The target is a DUF1874 domain-containing protein from Katanobacteria.

Target sequence: MEDKMATTFVGLALADGMFSETATATRRPLTVEEAKNLVEGGVESCCNPSHRTTLDALQQKFGIVVPIPEKAPFVKLTSGDCLIVLSARFPRRLNEGETWNADDVAKAEFKFGLWEIN

Starting minibinder sequence: MTEKELKQAIIDKINEFKFDDKEIKIKFGKDKEGYFIRVTISAKTPHLELEMEEDFYLDPEKADEILQDFEAFLDEAEQEIKQLEKEDAALQ

Structure prediction before any mutation:
């Protein structure tokens, strides 16, 4: 049997294209410390440039650094893979070209979870 | 709405659900009735626990009904968890 190398991905949300027709995924919550340690432990980022403002907020508030890959990844999660979801809900919407200020980041709700693919 | 669009709409609602400290399980499957998503929401307090589970078939002809049923399932789960926490606090 060929050994499968599990990959830990990081992103801001689930997407339909990530899952096979018969996948099973289980979420458990992560503390800020757990999420930071997992990201620092080596991840493949699912993020794109439109996520920049949220990623900056994560870095400012928690010190969590998530890169934006040069090529948009095709992410398909397979058995053994994990996906870290760093969810953020801000108290307002941004206008085009606008970024979150310090007050926005302070009021935002951040919820982190780990999805494990079986 | 297509089957794929319905699947994404359900996933969008999962992304927006308040997860606080809940466990969520999603199973994507297929049987004789078609493709379905099984969603299991589990919550645990110091003395109590609950688990809610339901299947949602990805039928494009009933997409509005399925999405309404899914929203109702998530709303019910939130209410049941709040009730569980209230009952557990009374067990102190």
């Amino acid at each position: 049997m060929e050994d499968k190398m599990a990959t830990t991905f990081v992103g801001l949300a689930l997407a339909d294209g990530m899952f096979s027709e018969t996948a099973t995924a289980t979420r458990r919550p992560l503390t800020v410390e757990e999420a930071k340690n997992l990201v620092e432990g080596g991840v493949e980022s699912c993020c794109n440039p439109s996520h920049r403002t949220t990623l900056d907020a994560l870095q400012q508030k928690f010190g969590i650094v998530v890169p934006i890959p040069e090529k948009a990844p095709f992410v398909k999660l397979t058995s053994g893979d994990c996906l870290i979801v760093l969810s953020a809900r801000f108290p307002r919407r941004l206008n085009e070209g606008e970024t979150w200020n310090a007050d926005d980041v302070a009021k935002a709700e951040f919820k982190f979870g780990l999805w494990e693919i079986n | 709405m297509t089957e794929k669009e319905l699947k994404q709409a359900i996933i969008d609602k999962i992304n927006e659900f308040k997860f606080d400290d809940k466990e969520i399980k999603i199973k994507f499957g297929k049987d004789k009735e078609g493709y379905f998503i099984r969603v299991t929401i589990s919550a645990k307090t110091p003395h109590l626990e609950l688990e809610m589970e339901e299947d949602f078939y990805l039928d494009p002809e009933k997409a509005d009904e399925i999405l309404q049923d899914f929203e109702a399932f998530l709303d019910e789960a939130e209410q049941e968890i709040k009730q569980l926490e209230k009952e557990d606090a009374a067990l102190q």

All structures and outcomes described here were computed, and none was measured in an experiment.

## Variant 1

With Ile11→Thr + Ile26→Val + Gly29→Ser, the modelled interface deteriorated sharply. In the binder's first helix, Ile11 had rested against target Leu14, Ala15 and Asp16. The smaller, more polar threonine reached only Leu14, and nearby binder Asn15 lost its contacts too. On the first strand, Val26 kept its backbone hydrogen bond, but Ser29 lost the one glycine had made to target Glu21. Either region could explain the decline, and the starting design remained the parent.

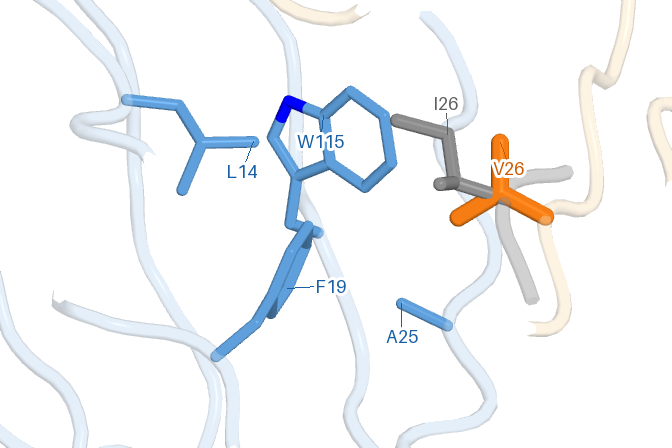
Ile26→Val near target Ala25 and Trp115, with the old side chain in gray, the new one in orange and target residues in blue. In every panel, a dashed line is a polar contact in that particular model; some don't hold up in repeat predictions, and the text doesn't count them.

## Variant 2

Lys7→Asn + Phe19→His + Lys22→Arg came out behind in the prediction. Neutral Asn7 still touched target Asp16 but could not replace lysine's salt bridge, and His19 gave up the phenylalanine's packing against target Arg27. In the loop, Arg22 preserved a backbone hydrogen bond to Arg27, so the helix substitutions seem the likelier causes.

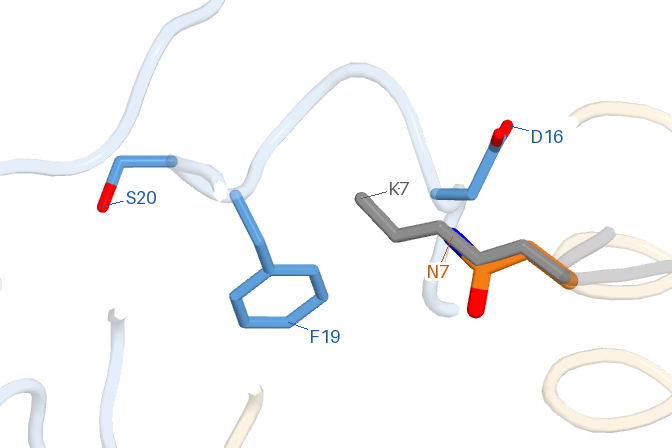
Lys7→Asn beside target Asp16, Phe19 and Ser20.

## Variant 3

Asn15→Asp + Phe19→Glu + Phe28→Tyr fell far behind the parent, and the prediction could not place the binder reliably. In the parent, Asn15 had hydrogen-bonded to the backbone of target Leu14, and strand residue Phe28 had packed against target Phe19, Thr22 and Ala23. New negative charges on the helix or a hydroxyl on that ring might each have been disruptive.

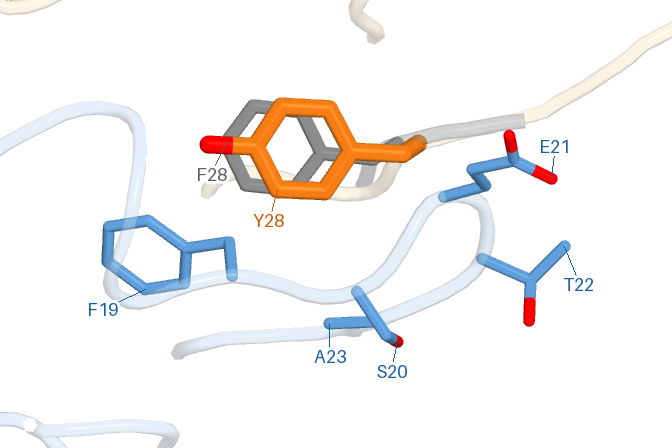
Phe28→Tyr superimposed on the parent's pose, near target Phe19, Thr22 and Ala23.

## Variant 4

The modelled interface deteriorated badly with Lys7→Leu + Asn15→Gln + Glu16→Ile, all in the first helix. Leucine removed the salt bridge to target Asp16, and the longer Gln15 left target Ala13 and Leu14 for Trp115. Ile16 gained packing against target Arg89, but binder Lys22 and Ile24 lost contacts with target Arg27. The new contacts apparently could not make up for the old ones.

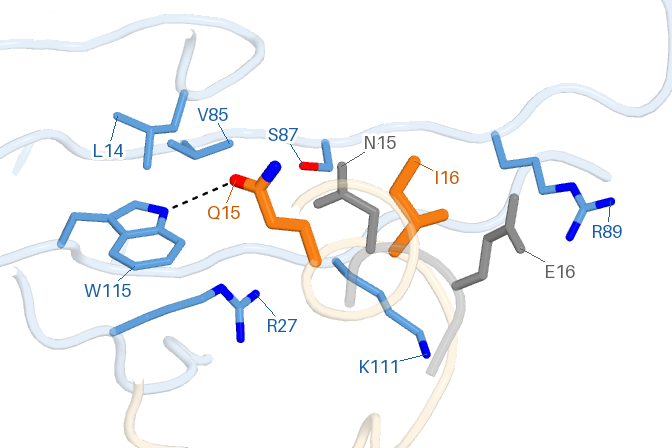
Asn15→Gln + Glu16→Ile near target Leu14, Arg89 and Trp115, with the parent superimposed on the new pose.

## Variant 5

Asp20→Gly + Lys22→Pro + Tyr35→Trp improved the modelled interface, and this variant became the parent. Pro22 kept the backbone hydrogen bond to target Arg27, and Trp35, on the second strand, lay against target Glu21 as tyrosine had. The gains appeared elsewhere: binder Asp21 formed a salt bridge with target Arg27, and binder Ile11 reached target Phe19. Flexible glycine and rigid proline may have reshaped the turn around Asp21, though neither was tested alone.

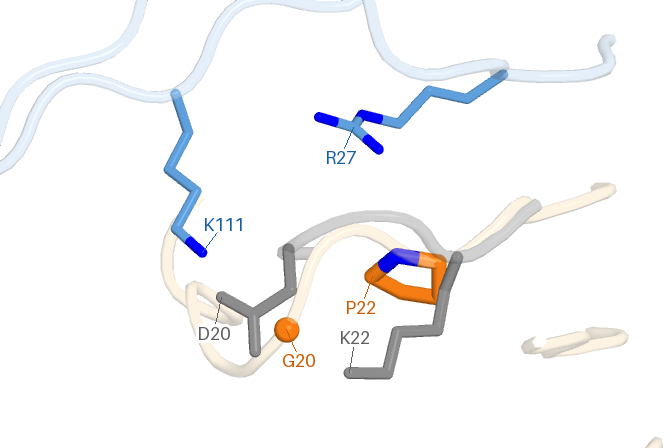
Lys22→Pro + Asp20→Gly beside target Arg27 and Lys111.

## Variant 6

Gln8→Arg + Ile11→Met + Asn15→Met left the design far behind in the prediction. Arg8 traded a hydrogen bond to the backbone of target Asp16 for a salt bridge with it. Met11 only grazed the patch isoleucine had filled, and Met15 lacked the amide that had bonded to target Leu14. This face of the helix seems to need particular shapes as well as hydrophobicity.

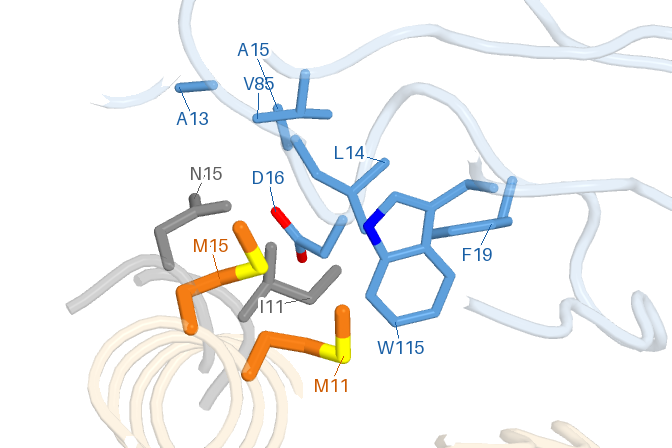
Ile11→Met + Asn15→Met against target Ala13, Leu14, Asp16 and Phe19.

## Variant 7

Glu16→Asp made no real difference to the prediction and was not kept. This helix position had no persistent contact in the parent, and the shorter acid only brushed target Arg89. Binder Lys18 also gained packing against Arg89, without evident benefit.

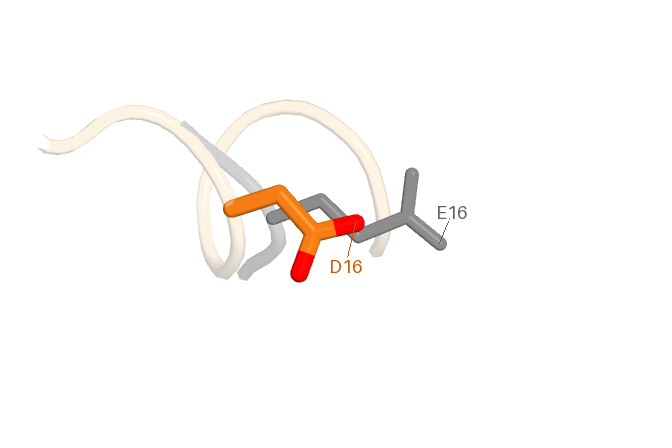
Glu16→Asp, with no target residue close enough to draw.

## Variant 8

Ile11→Asn alone made the modelled interface deteriorate severely, leaving no dependable binding arrangement. Isoleucine had nestled among target Leu14, Ala15, Asp16 and Phe19. Asparagine is not much smaller, but burying its amide on this largely nonpolar patch would probably leave hydrogen bonds unsatisfied.

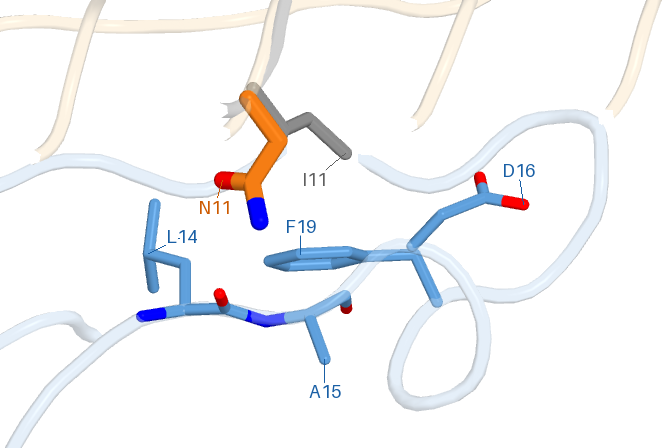
Ile11→Asn superimposed on the parent's pose, among target Leu14, Ala15, Asp16 and Phe19.

## Variant 9

Lys7→Arg came out ahead in the prediction and was carried forward. Arginine retained the salt bridge to target Asp16 and added hydrogen bonds to the backbone of target Asp16, Phe19, Ser20 and Glu21. Its broad guanidinium group donates in several directions, which likely suits this loop better than lysine's compact amine. Binder Trp35 also picked up target Thr22.

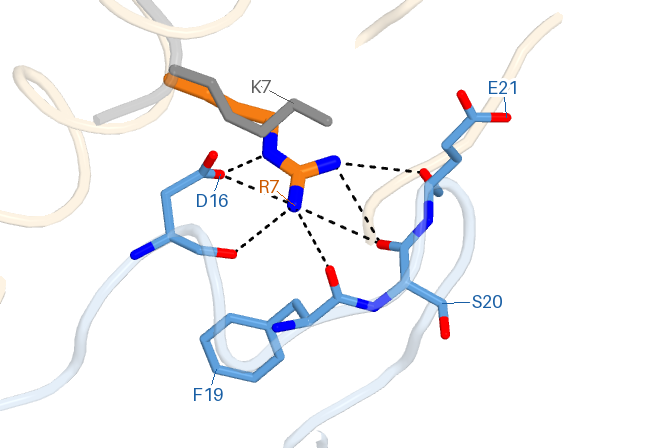
Lys7→Arg beside target Asp16, Phe19, Ser20 and Glu21.

## Variant 10

After Glu23→Ile, the prediction was about level, so the parent stayed. Both side chains at this loop position merely skimmed the target around Arg27 and Pro29, which may be why losing the charge mattered little. Binder Lys18 lost a backbone hydrogen bond to target Lys111 at no apparent cost.

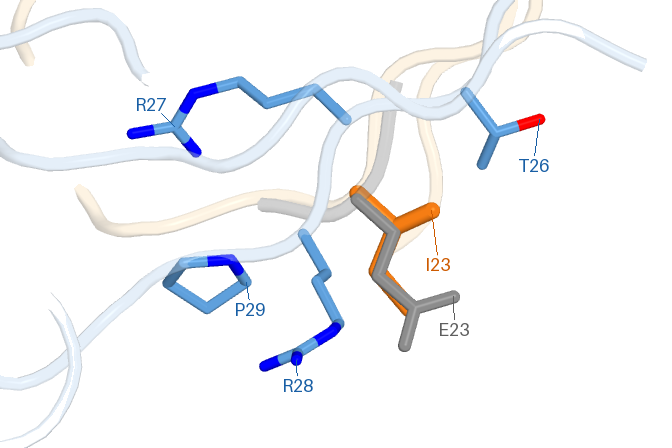
Glu23→Ile near target Thr26, Arg27, Arg28 and Pro29.

## Variant 11

Asp21→Ser + Ile24→Met + Ile26→Thr came out far behind, with no trustworthy model of the complex. In the parent, both isoleucines had packed against target Trp115 while their backbones paired with the target strand at Arg27 and Ala25. Flexible methionine and polar threonine may have loosened that arrangement, and serine could not reproduce Asp21's salt bridge to Arg27.

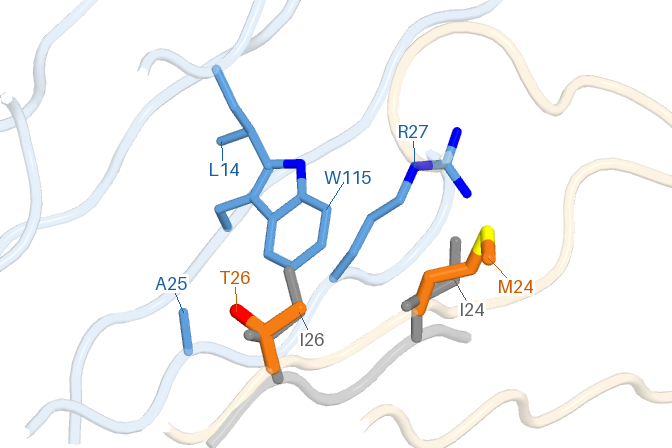
Ile26→Thr + Ile24→Met superimposed on the parent's pose, near target Ala25, Arg27 and Trp115.

## Variant 12

With Lys4→Phe + Arg7→Glu + Phe28→Tyr, the modelled interface deteriorated so far that the binder's placement became uncertain. Lys4 had hardly met the target. Glu7, however, put a negative charge where arginine had engaged target Asp16 and the neighboring backbone. Repulsion is a plausible cause, although the tyrosine may have contributed.

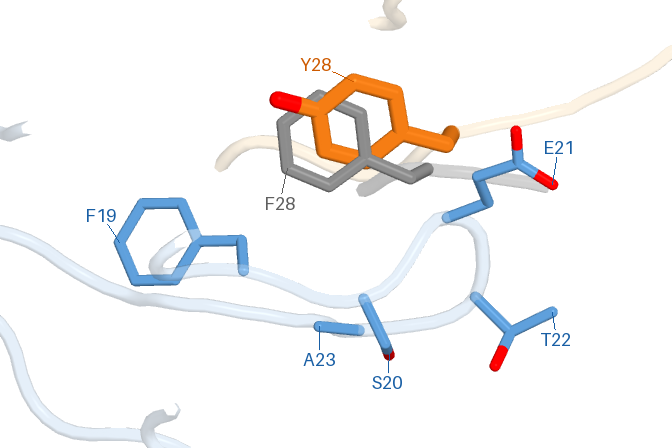
Phe28→Tyr beside target Phe19, Thr22 and Ala23.

## Variant 13

The prediction put Ile11→Glu + Lys27→Pro + Phe28→Tyr far behind and settled on no reliable complex. Glutamate brought a charge to the nonpolar patch around target Leu14. Lys27 had made little contact, but proline could distort the pairing strand. Tyr28 again arrived with other suspects, leaving its own effect unknown.

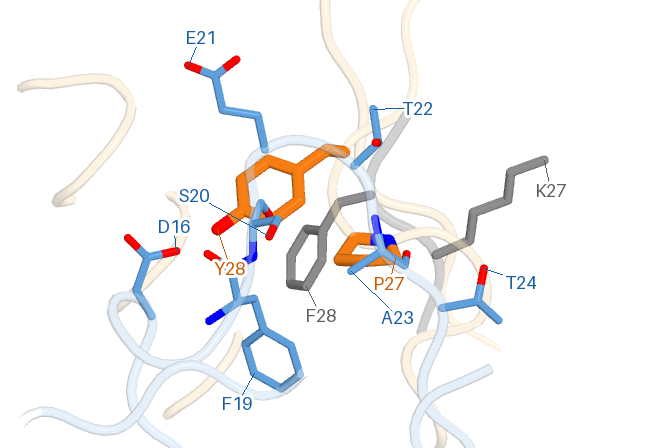
Phe28→Tyr + Lys27→Pro superimposed on the parent's pose, near target Phe19, Ala23 and Thr24.

## Variant 14

Ile11→Leu roughly tied with the parent and was not adopted. Leucine still covered target Leu14, Asp16 and Phe19, though not Ala15. Binder Ile26 gained some packing, while Arg7 and Phe28 each gave up a little contact. Unlike asparagine, leucine is branched and nonpolar, which appears to be what this site accepts.

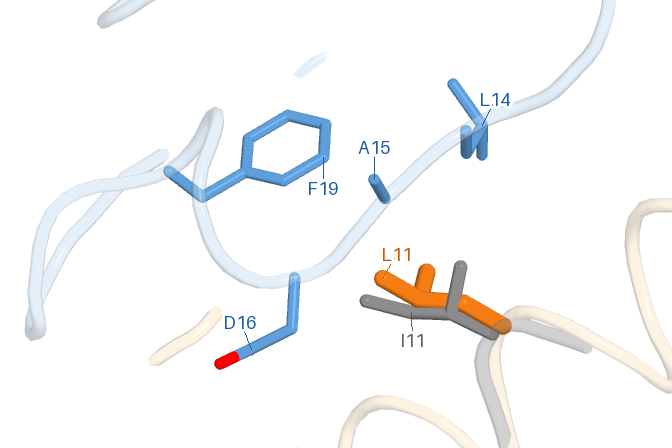
Ile11→Leu among target Leu14, Ala15, Asp16 and Phe19.

## Variant 15

The modelled interface held steady with Ile26→Val, and the parent was retained. Valine, also branched and well suited to strands, kept both the backbone bond to target Ala25 and the packing against target Trp115. This suggests that the decline in variant 1 owed more to Thr11 or Ser29.

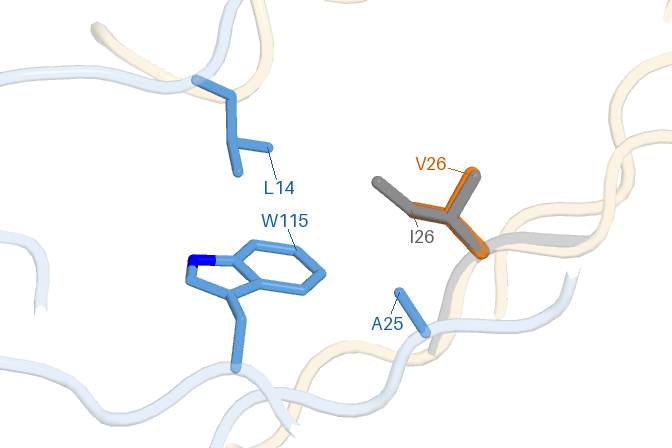
Ile26→Val beside target Leu14, Ala25 and Trp115.

## Variant 16

Arg7→Gly + Asp21→Arg + Phe28→Leu caused a large deterioration in the modelled interface. Glycine erased Arg7's network around target Asp16. Arg21 formed a salt bridge with target Glu34 instead of Arg27, but sat near the like charge of target Arg28. Leu28 lost the ring's packing and the backbone bond to target Ala23, touching Glu21 instead. With so much disturbed, no single cause stood out.

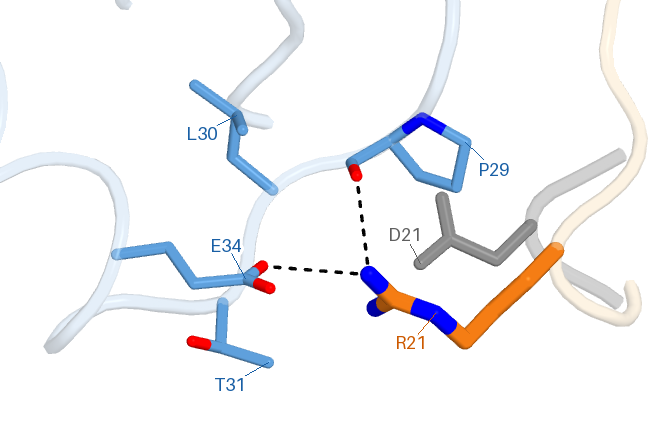
Asp21→Arg near target Pro29 and Glu34, with the parent superimposed on the new pose.

## Variant 17

Arg7→Lys + Phe28→Leu + Trp35→Arg finished behind the parent in the prediction. Lysine kept the salt bridge to target Asp16 but lost the bonds to the target backbone, reversing the gain of variant 9. Leu28 stayed paired with target Ala23 but no longer packed against it, and Arg35 exchanged aromatic packing for a salt bridge with target Glu21. The return to lysine could account for much of the loss.

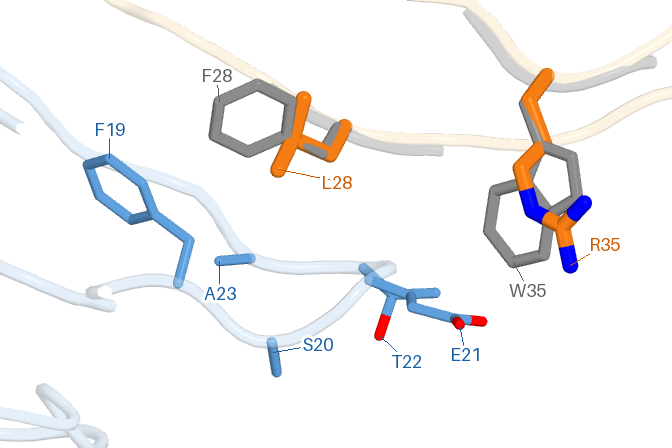
Phe28→Leu + Trp35→Arg beside target Phe19, Glu21, Thr22 and Ala23.

## Variant 18

Under Lys4→Leu + Gln8→Phe + Phe28→Trp, the modelled interface deteriorated greatly. Position 4 stayed peripheral, and Trp28 kept the same partners as phenylalanine. Phe8 could not make glutamine's hydrogen bond to the backbone of target Asp16, and Arg7 lost its bond there too. Crowding by the larger rings is possible, but the contacts do not fully explain so large a drop.

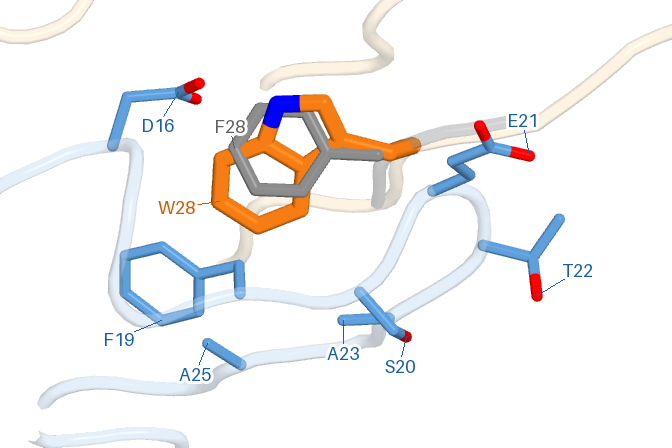
Phe28→Trp near target Phe19, Thr22, Ala23 and Ala25.

## Variant 19

Gln8→Ser + Lys18→Met + Gly20→Glu came out ahead in the prediction, and all three were kept. Met18 replaced a backbone hydrogen bond to target Lys111 with packing against target Arg27 and Trp115, while binder Phe19 settled onto target Ser87, Ala88 and Arg89. Ser8 still touched target Asp16 without hydrogen-bonding to it, and Glu20 had no lasting contact. A nonpolar residue may suit this positively charged region better than lysine, but the substitutions were not tested separately.

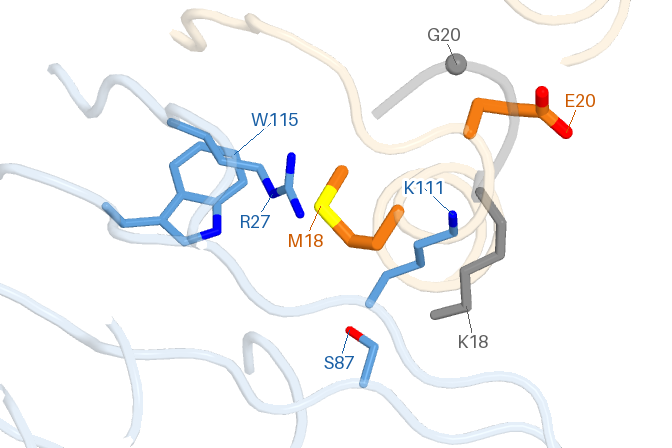
Lys18→Met + Gly20→Glu near target Arg27, Ser87, Lys111 and Trp115.

## The final design

Variant 19 was the best design overall, far ahead of the start in the prediction. Relative to the starting sequence, it carried Lys7→Arg + Gln8→Ser + Lys18→Met + Asp20→Glu + Lys22→Pro + Tyr35→Trp.

Final sequence: MTEKELRSAIIDKINEFMFEDPEIKIKFGKDKEGWFIRVTISAKTPHLELEMEEDFYLDPEKADEILQDFEAFLDEAEQEIKQLEKEDAALQ

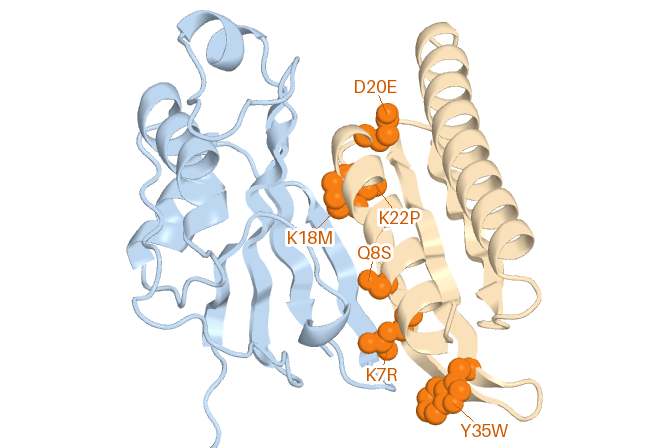
The final complex, with the target in pale blue, the binder in pale orange and side chains that differ from the start as orange spheres.

## What this target wants

On the binder's first helix, the predictions favor arginine at position 7, to engage target Asp16 and the surrounding backbone, and isoleucine or leucine at 11, to cover target Leu14 and Phe19. Single substitutions support both choices. Combined substitutions point less directly to asparagine at 15, for its bond to the target backbone, and to nonpolar residues at 18 and 19.

Beyond the helix, they favor an acid at binder position 21, facing target Arg27, and a strand that pairs with target Ala23, Ala25 and Arg27. That strand fared best with branched nonpolar side chains at 24 and 26, against target Trp115, and phenylalanine at 28. Binder positions 16 and 23 appear more tolerant.

The predictions argue against polar residues at binder position 11 and against losing the positive charge at 7. On weaker evidence, they also disfavor a bulky ring at 8, proline within the pairing strand and replacing Phe28.